# Designing a minibinder for a Lokiarchaeota Roadblock/LAMTOR2 protein

The target is a Roadblock/LAMTOR2 domain-containing protein from a Candidatus Lokiarchaeota archaeon.

Target sequence: MVFKSIERIKQAIPDILHIAMFYNNGTIFETTFSQDLNIPKLGENFAEILKRFRKVYNLLNFDYNKYEKVIFETEDISIFIIKLGEESNIALFFKKEEPQDINLKPIRKYLDRIQELIDMDKEEL

Starting binder: SSFEIIYDILVKIYEEYFDKMNLKQAEILSILMEILLIILAILYGDSDDEDVKETSNIIKDIIFKLEKKIKKLKKQ

Predicted structure:
């Protein structure tokens, strides 16, 4: 179910290089990255970067519950980290130089569907 | 690249304001430098590229010095 939504997201935005879905603790539960990569280390790095976002929000007296997404932009690759729910996140890696050109509207319904499926699985666990 | 631009800005802020910054400023700058280090790890992993390793070591040194300053400021 979730991996089909990943394929639909990739079809909707062909510039996507990779997708990683992870919990706040860094557990990656779906990804397009090759198994040859150190997936546990990648997940650890995502958990660490979310921890730093929370720290910055706290230092500035912002409400972390209102955090929605962060965008890292390099010359060749942009990384979108999007909060899907209370514990779930999706990272999108784009082969684009200017993230303003990236339109997330085509995948909004798939992101919503992924969160619904995650919520249903958590209730069964 | 946008990473290099942000890196250069943060290093300049560190160099210009290290002696002047208060506790909150030092903590924020340290966290921002940590974020850059994590982004390098996400993009390049355990790369043996010498430029990546040098940049990582510079960032680590700045973080180390900021954390020592943070400890000193907390004692005041």
């Amino acid at each position: 179910m979730v991996f089909k939504s990943i394929e639909r997201i990739k079809q909707a935005i062909p510039d996507i290089l990779h997708i990683a879905m992870f919990y706040n603790n860094g557990t990656i539960f779906e990804t397009t990255f090759s198994q040859d990569l150190n997936i546990p280390k990648l997940g650890e790095n995502f958990a660490e970067i979310l921890k730093r976002f929370r720290k910055v929000y706290n230092l500035l007296n912002f409400d972390y519950n209102k955090y929605e997404k962060v965008i890292f932009e390099t010359e060749d690759i942009s990384i979108f980290i999007i909060k899907l729910g209370e514990e779930s996140n999706i990272a999108l890696f784009f082969k684009k130089e200017e993230p303003q050109d990236i339109n997330l509207k085509p995948i909004r319904k798939y992101l919503d569907r992924i969160q619904e499926l995650i919520d249903m699985d958590k209730e069964e666990l | 690249s946008s990473f290099e631009i942000i890196y250069d800005i943060l290093v300049k802020i560190y160099e210009e304001y290290f002696d002047k910054m208060n506790l909150k400023q030092a903590e924020i700058l340290s966290i921002l430098m940590e974020i850059l280090l994590i982004i390098l790890a996400i993009l390049y992993g355990d790369s043996d590229d010498e430029d990546v390793k040098e940049t990582s070591n510079i960032i680590k040194d700045i973080i180390f010095k900021l954390e020592k300053k943070i400890k000193k400021l907390k004692k005041q």

All structures and binding outcomes here are computed, not measured.

## Trial 1: E34R/I35V

On the binder's second helix, Glu34 forms a salt bridge with target Arg52, while Ile35 rests against target Ile49, Arg52, Phe53 and Phe72. The variant ranks far worse than its parent, the best design so far. It has no reliable pose, so reasons are tentative: arginine may repel Arg52, and valine may underfill a hydrophobic site.

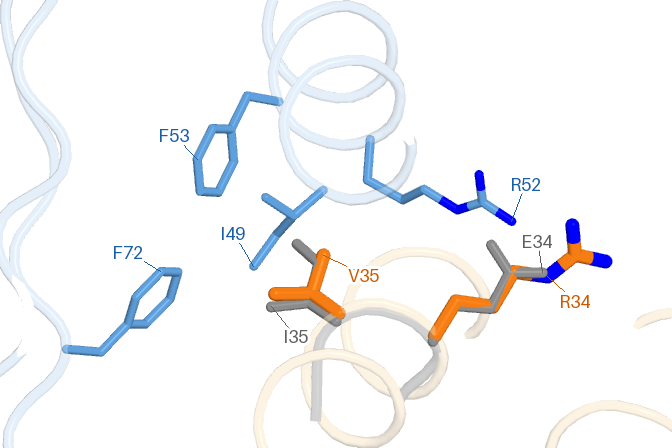
E34R/I35V overlaid on the parent's pose near target Ile49, Arg52, Phe53 and Phe72, with old side chains gray, new ones orange and target residues blue. Each close-up shows one of several predicted models, with close polar atoms joined by dashes; only those that persist from model to model count as bonds in the text.

## Trial 2: I28Q/A41V

Binder Ile28 contacts target Leu59 and Leu60, and Ala41 just grazes target Asn45. Predicted binding falls sharply, with no dependable pose. Polar glutamine probably suits the leucines poorly, though valine could also crowd Asn45.

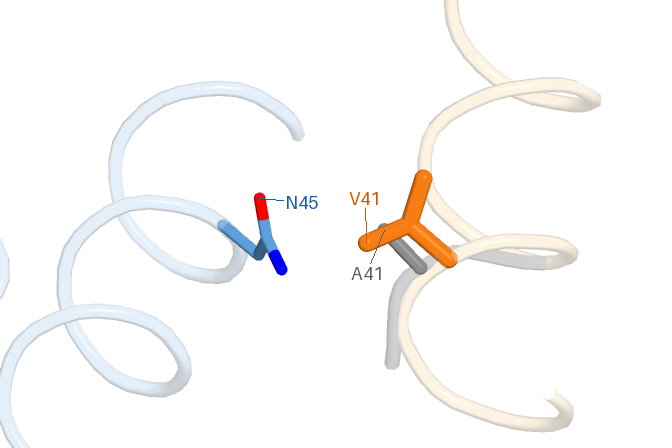
A41V beside target Asn45, overlaid on the parent's pose.

## Trial 3: E34L/I38M

Binder Glu34 pairs with target Arg52, and Ile38 lies against target Asn45, Glu48 and Ile49. This combination underperforms badly in silico. Its placement is uncertain, but leucine cannot form the salt bridge, and flexible methionine may fit less snugly than isoleucine.

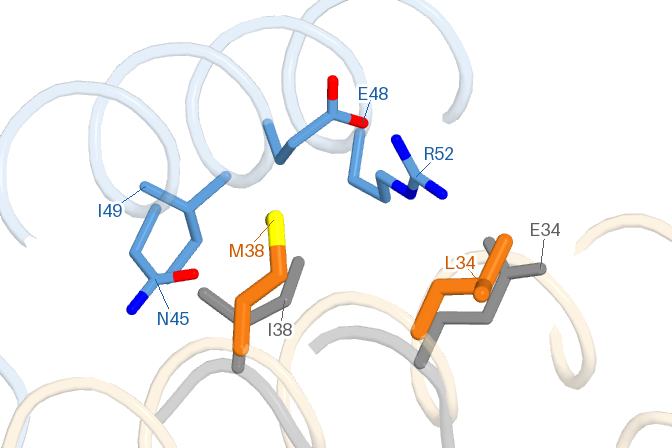
E34L/I38M overlaid on the parent's pose near target Asn45, Glu48, Ile49 and Arg52.

## Trial 4: I35L/I42Y

Binder Ile35 sits by target Phe53 and Phe72, while Ile42 nestles among target Leu42, Asn45, Phe46 and Phe93. The variant is predicted to bind far worse and cannot be placed reliably. Tyrosine may be too large for that pocket, and even leucine alters the shape at position 35.

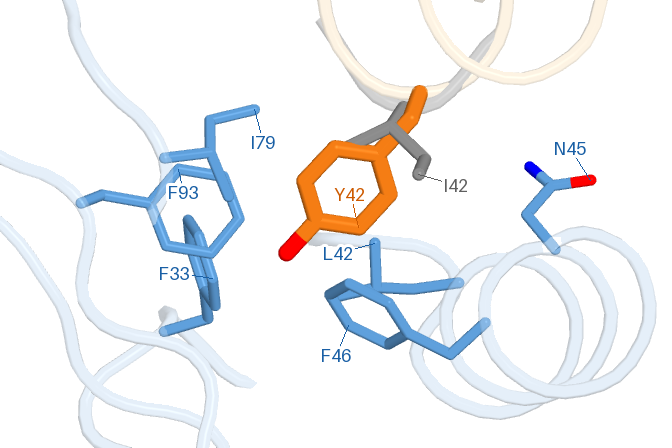
I42Y overlaid on the parent's pose among target Phe33, Leu42, Asn45, Phe46, Ile79 and Phe93.

## Trial 5: I31M/E34N

Binder Ile31 lies along target Arg52, Lys55 and Val56, a turn from the Glu34 salt bridge. The pair ranks far below the parent, without a trustworthy pose. Neutral asparagine gives up the charge pairing, a plausible cost that cannot be separated from methionine's effect.

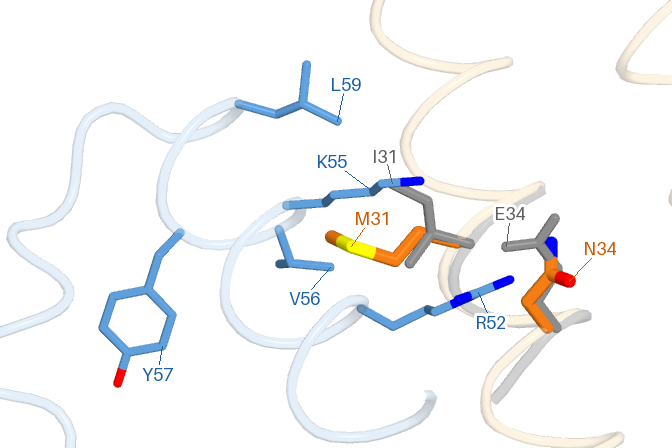
I31M/E34N overlaid on the parent's pose near target Arg52, Lys55, Val56, Tyr57 and Leu59.

## Trial 6: E27F/I31V

Binder Glu27 only brushes target Leu59, whereas Ile31 meets target Arg52, Lys55 and Val56. The result is a steep drop in predicted binding, and the pose is unresolved. Valine may offer too little surface, or phenylalanine may sit awkwardly at the rim.

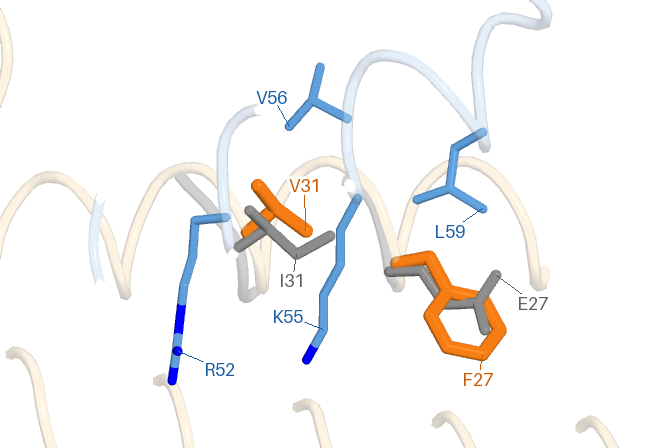
E27F/I31V overlaid on the parent's pose near target Arg52, Lys55, Val56 and Leu59.

## Trial 7: I28Y/I31D

Together, binder Ile28 and Ile31 cover the target helix from Arg52 to Leu60. Replacing them ranks far worse and leaves no convincing pose. Despite nearby positive charges, aspartate may be a poor cover for target Val56, and tyrosine may crowd the leucines.

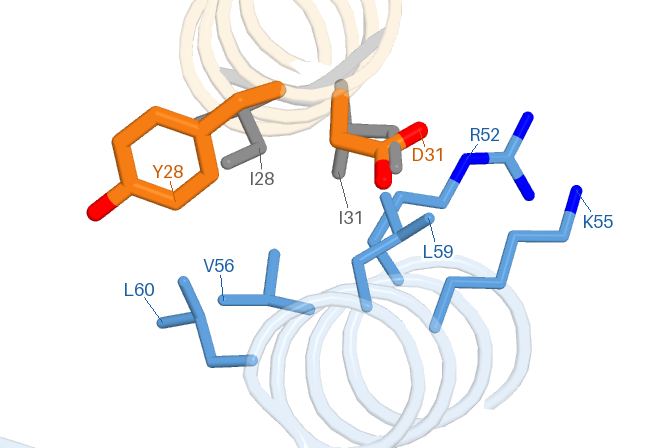
I28Y/I31D overlaid on the parent's pose near target Arg52, Lys55, Val56, Leu59 and Leu60.

## Trial 8: K24S/I39G

Binder Lys24 hydrogen-bonds to the backbone of target Leu59, and Ile39 touches target Phe72. The variant underperforms in silico, though less severely than the earlier ones. Its pose is doubtful; serine probably cannot reach Leu59, while glycine removes a hydrophobic side chain and tends to loosen helices.

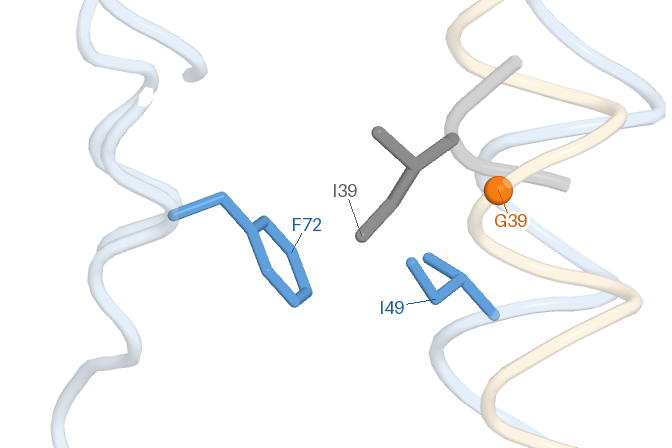
I39G overlaid on the parent's pose near target Ile49 and Phe72.

## Trial 9: I35W/I39Y

Binder Ile35 and Ile39 both lean on Phe72, in a target strand. With aromatics at both positions, the design is predicted to bind much worse. No firm pose emerges, and the rings may simply need more room than this surface offers.

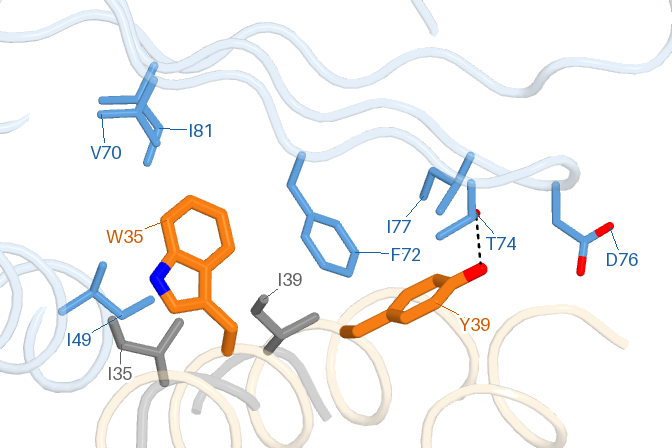
I35W/I39Y with target Ile49, Val70, Phe72, Thr74, Asp76, Ile77 and Ile81.

## Trial 10: I31F/I38A

Binder Ile31 and Ile38 contact the same target helix, around Val56 and Ile49 respectively. The swaps rank far worse, with no settled pose. Alanine likely leaves a gap over Ile49, so the result says little about phenylalanine alone.

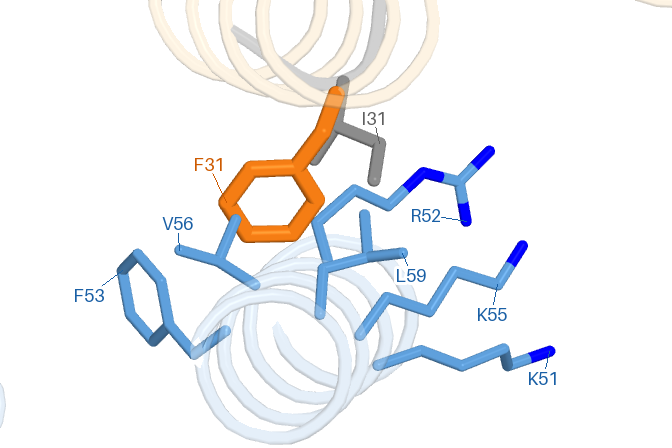
I31F overlaid on the parent's pose near target Lys51, Arg52, Phe53, Lys55, Val56 and Leu59.

## Trial 11: I31Y/T55K

Binder Ile31 touches target Arg52, Lys55 and Val56, while Thr55, on the binder's third helix, has no lasting target contact. This variant outperforms the parent in silico and replaces it.

Tyr31 keeps those neighbors and adds target Leu59; binder Lys55 stays off the interface. Binder Ser1 gains contact with target Thr74 and binder Lys24 settles against Leu59, while binder Ile35 loses target Ile49. Tyrosine's ring plausibly covers Val56, Leu59 and the long arginine and lysine stems, with a hydroxyl suited to an exposed edge. Neither swap is tested alone, however.

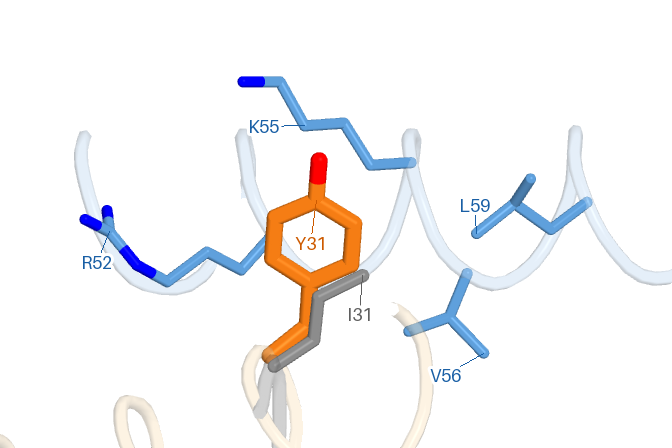
I31Y against target Arg52, Lys55, Val56 and Leu59.

## Trial 12: E34A/Y44H

Binder Glu34 bridges to target Arg52, and in this parent Tyr44 hydrogen-bonds to Asp76 in a target loop. The ranking falls a long way, and the pose becomes unreliable. Alanine removes the salt bridge, a likely cost, although histidine may also give up the Asp76 bond.

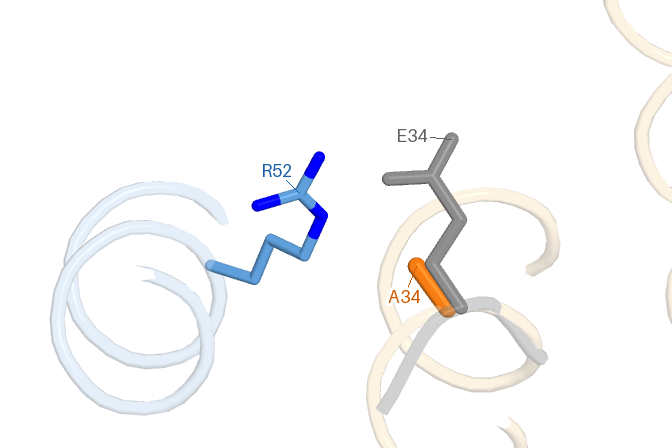
E34A beside target Arg52, overlaid on the parent's pose.

## Trial 13: Y31H/I39V

Binder Tyr31 spans target Arg52, Lys55, Val56 and Leu59, and Ile39 meets target Phe72. The design underperforms heavily in silico and lacks a credible pose. Both replacements are smaller and histidine is more polar, so lost hydrophobic coverage is a reasonable guess.

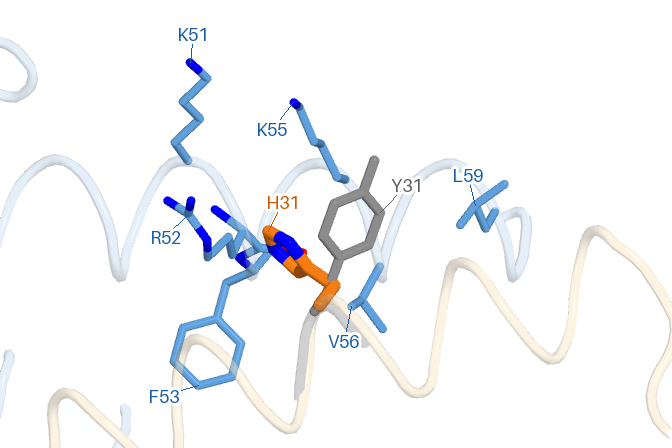
Y31H overlaid on the parent's pose near target Lys51, Arg52, Phe53, Lys55, Val56 and Leu59.

## Trial 14: I6T/E16K

Ile6 and Glu16 belong to the binder's first helix, and neither contacts the target consistently. The variant is predicted to bind better and becomes the parent. The new residues also stay clear of the target, but binder Ser2 gains a backbone hydrogen bond to target Glu73. Any effect seems indirect, and the contacts do not explain it.

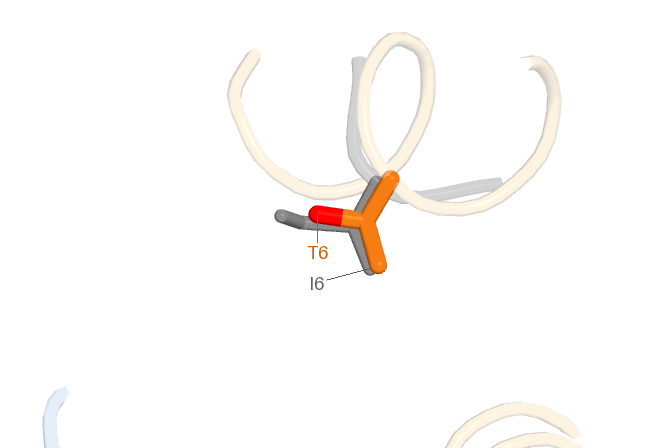
I6T, with no target residue close enough to draw.

## Trial 15: F3W/Y31R

Binder Phe3 touches target Thr74 and shares a backbone hydrogen bond with target Glu73, while Tyr31 covers the patch around target Val56. The pair ranks much worse, with no well-defined pose. Arginine may be repelled by target Arg52 and Lys55, and bulkier tryptophan could disturb the backbone pairing.

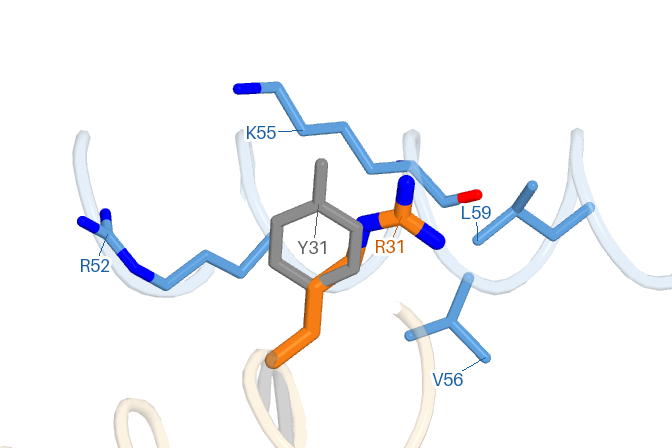
Y31R overlaid on the parent's pose near target Arg52, Lys55, Val56 and Leu59.

## Trial 16: S2N/D51K

Binder Ser2 lies against target Glu73 and hydrogen-bonds to it, while Asp51, on the third helix, has no steady partner on the target. The variant ranks better, and both swaps carry forward.

Asn2 hydrogen-bonds to the backbone of target Ile71 and Glu73; binder Lys51 remains out of contact. Binder Ser1 also bonds to the Glu73 backbone but leaves target Glu75, and binder Leu32 reaches target Val56. Asparagine's amide both donates and accepts hydrogen bonds, which plausibly suits an exposed strand edge, though the charge reversal could contribute too.

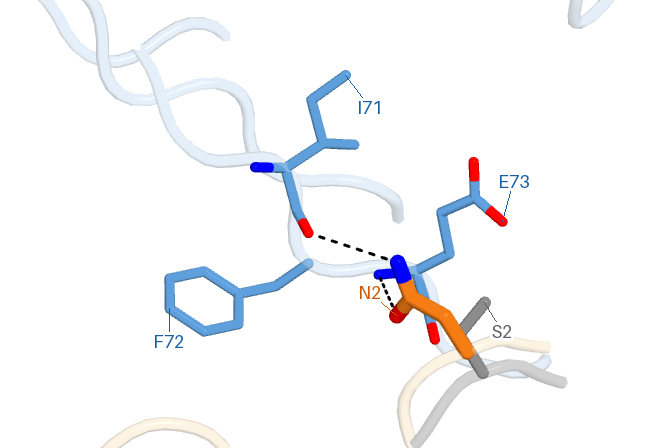
S2N beside target Ile71, Phe72 and Glu73.

## Trial 17: K20S/I28V

Binder Lys20, on the first helix, makes no regular target contact, whereas Ile28 rests on target Leu59 and Leu60. Predicted binding is far worse. Val28 no longer holds either leucine, and Ser20 adds no contact. Binder Lys24 and Tyr44 also lose their hydrogen bonds to target Leu59 and Asp76. The shorter side chain probably loosens this end of the interface, although K20S may share the cost.

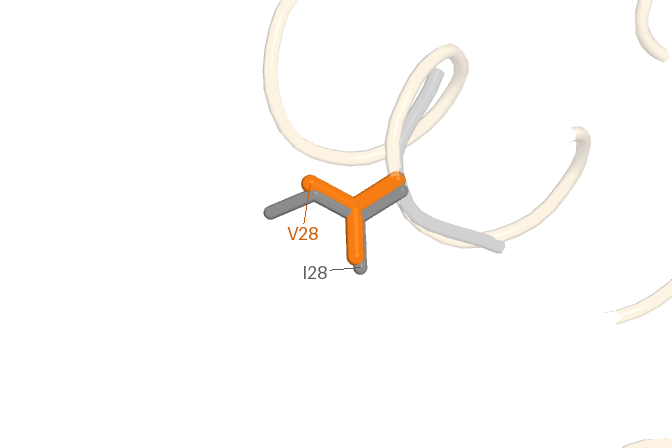
I28V with the parent laid onto the new pose and no target residue close enough to draw.

## Trial 18: E4I/Y44H

Binder Glu4, on the first helix, has no persistent target contact, and Tyr44 bonds to target Asp76. The variant ranks about level with the parent, which is kept.

The pose shifts: Ile4 meets target Ile71 and Glu73, while His44 loses Asp76. Binder Phe3 gains target Phe53 and Tyr57. Binder Asn2 gains target Lys69 but loses its Ile71 bond, and Ser1 lets go of target Glu73 and Thr74. Gains and losses may cancel. Since Y44H is tolerated here, E34A is the likelier cause of the drop in trial 12.

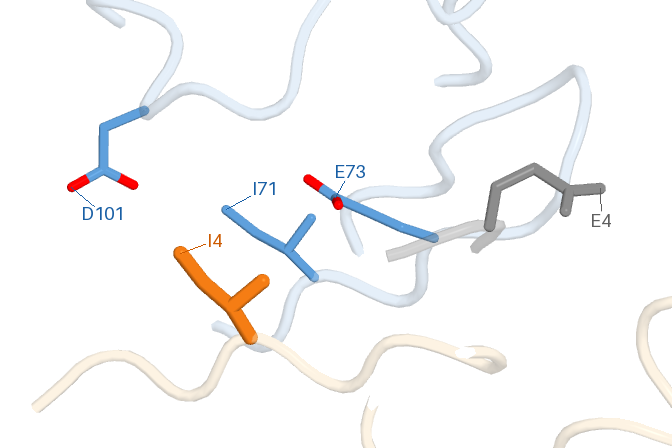
E4I near target Ile71, Glu73 and Asp101, with the parent laid onto the new pose.

## The overall best design

The best design comes from trial 16 and carries S2N/I6T/E16K/I31Y/D51K/T55K. It ranks far better than the start, and its interface is predicted with confidence.

Final binder: SNFEITYDILVKIYEKYFDKMNLKQAEILSYLMEILLIILAILYGDSDDEKVKEKSNIIKDIIFKLEKKIKKLKKQ

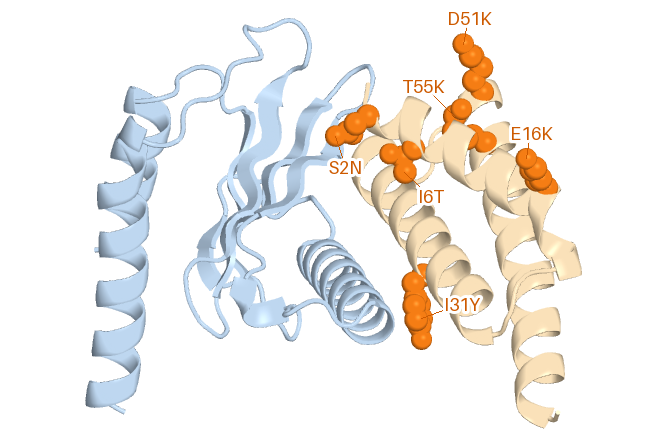
The final complex, with the target pale blue, the binder pale orange and changed side chains as orange spheres.

## What the target wants

The predictions favor a binder helix with an aliphatic stripe: Ile28 against target Leu59 and Leu60, Ile35 and Ile39 against target Phe72, Ile38 over target Ile49, Ile42 by target Phe46 and Phe93, and Leu43 by target Ile77 and Ile79. Every variant altering one of these isoleucines ranks worse, so shrinking them, making them polar or substituting aromatics all look risky.

At binder position 31 they favor tyrosine, covering target Arg52 through Leu59; every other replacement there appears in a lower-ranking variant. Position 34 seems to need a negative charge opposite target Arg52.

At the edges, the favored design uses binder Ser1, Asn2 and Phe3 to hydrogen-bond along the target strand at Ile71 and Glu73, and Lys24 to reach the target's Leu59 backbone. The bond from binder Tyr44 to target Asp76 looks more negotiable. Because all swaps come in pairs, these preferences for individual positions remain inferences.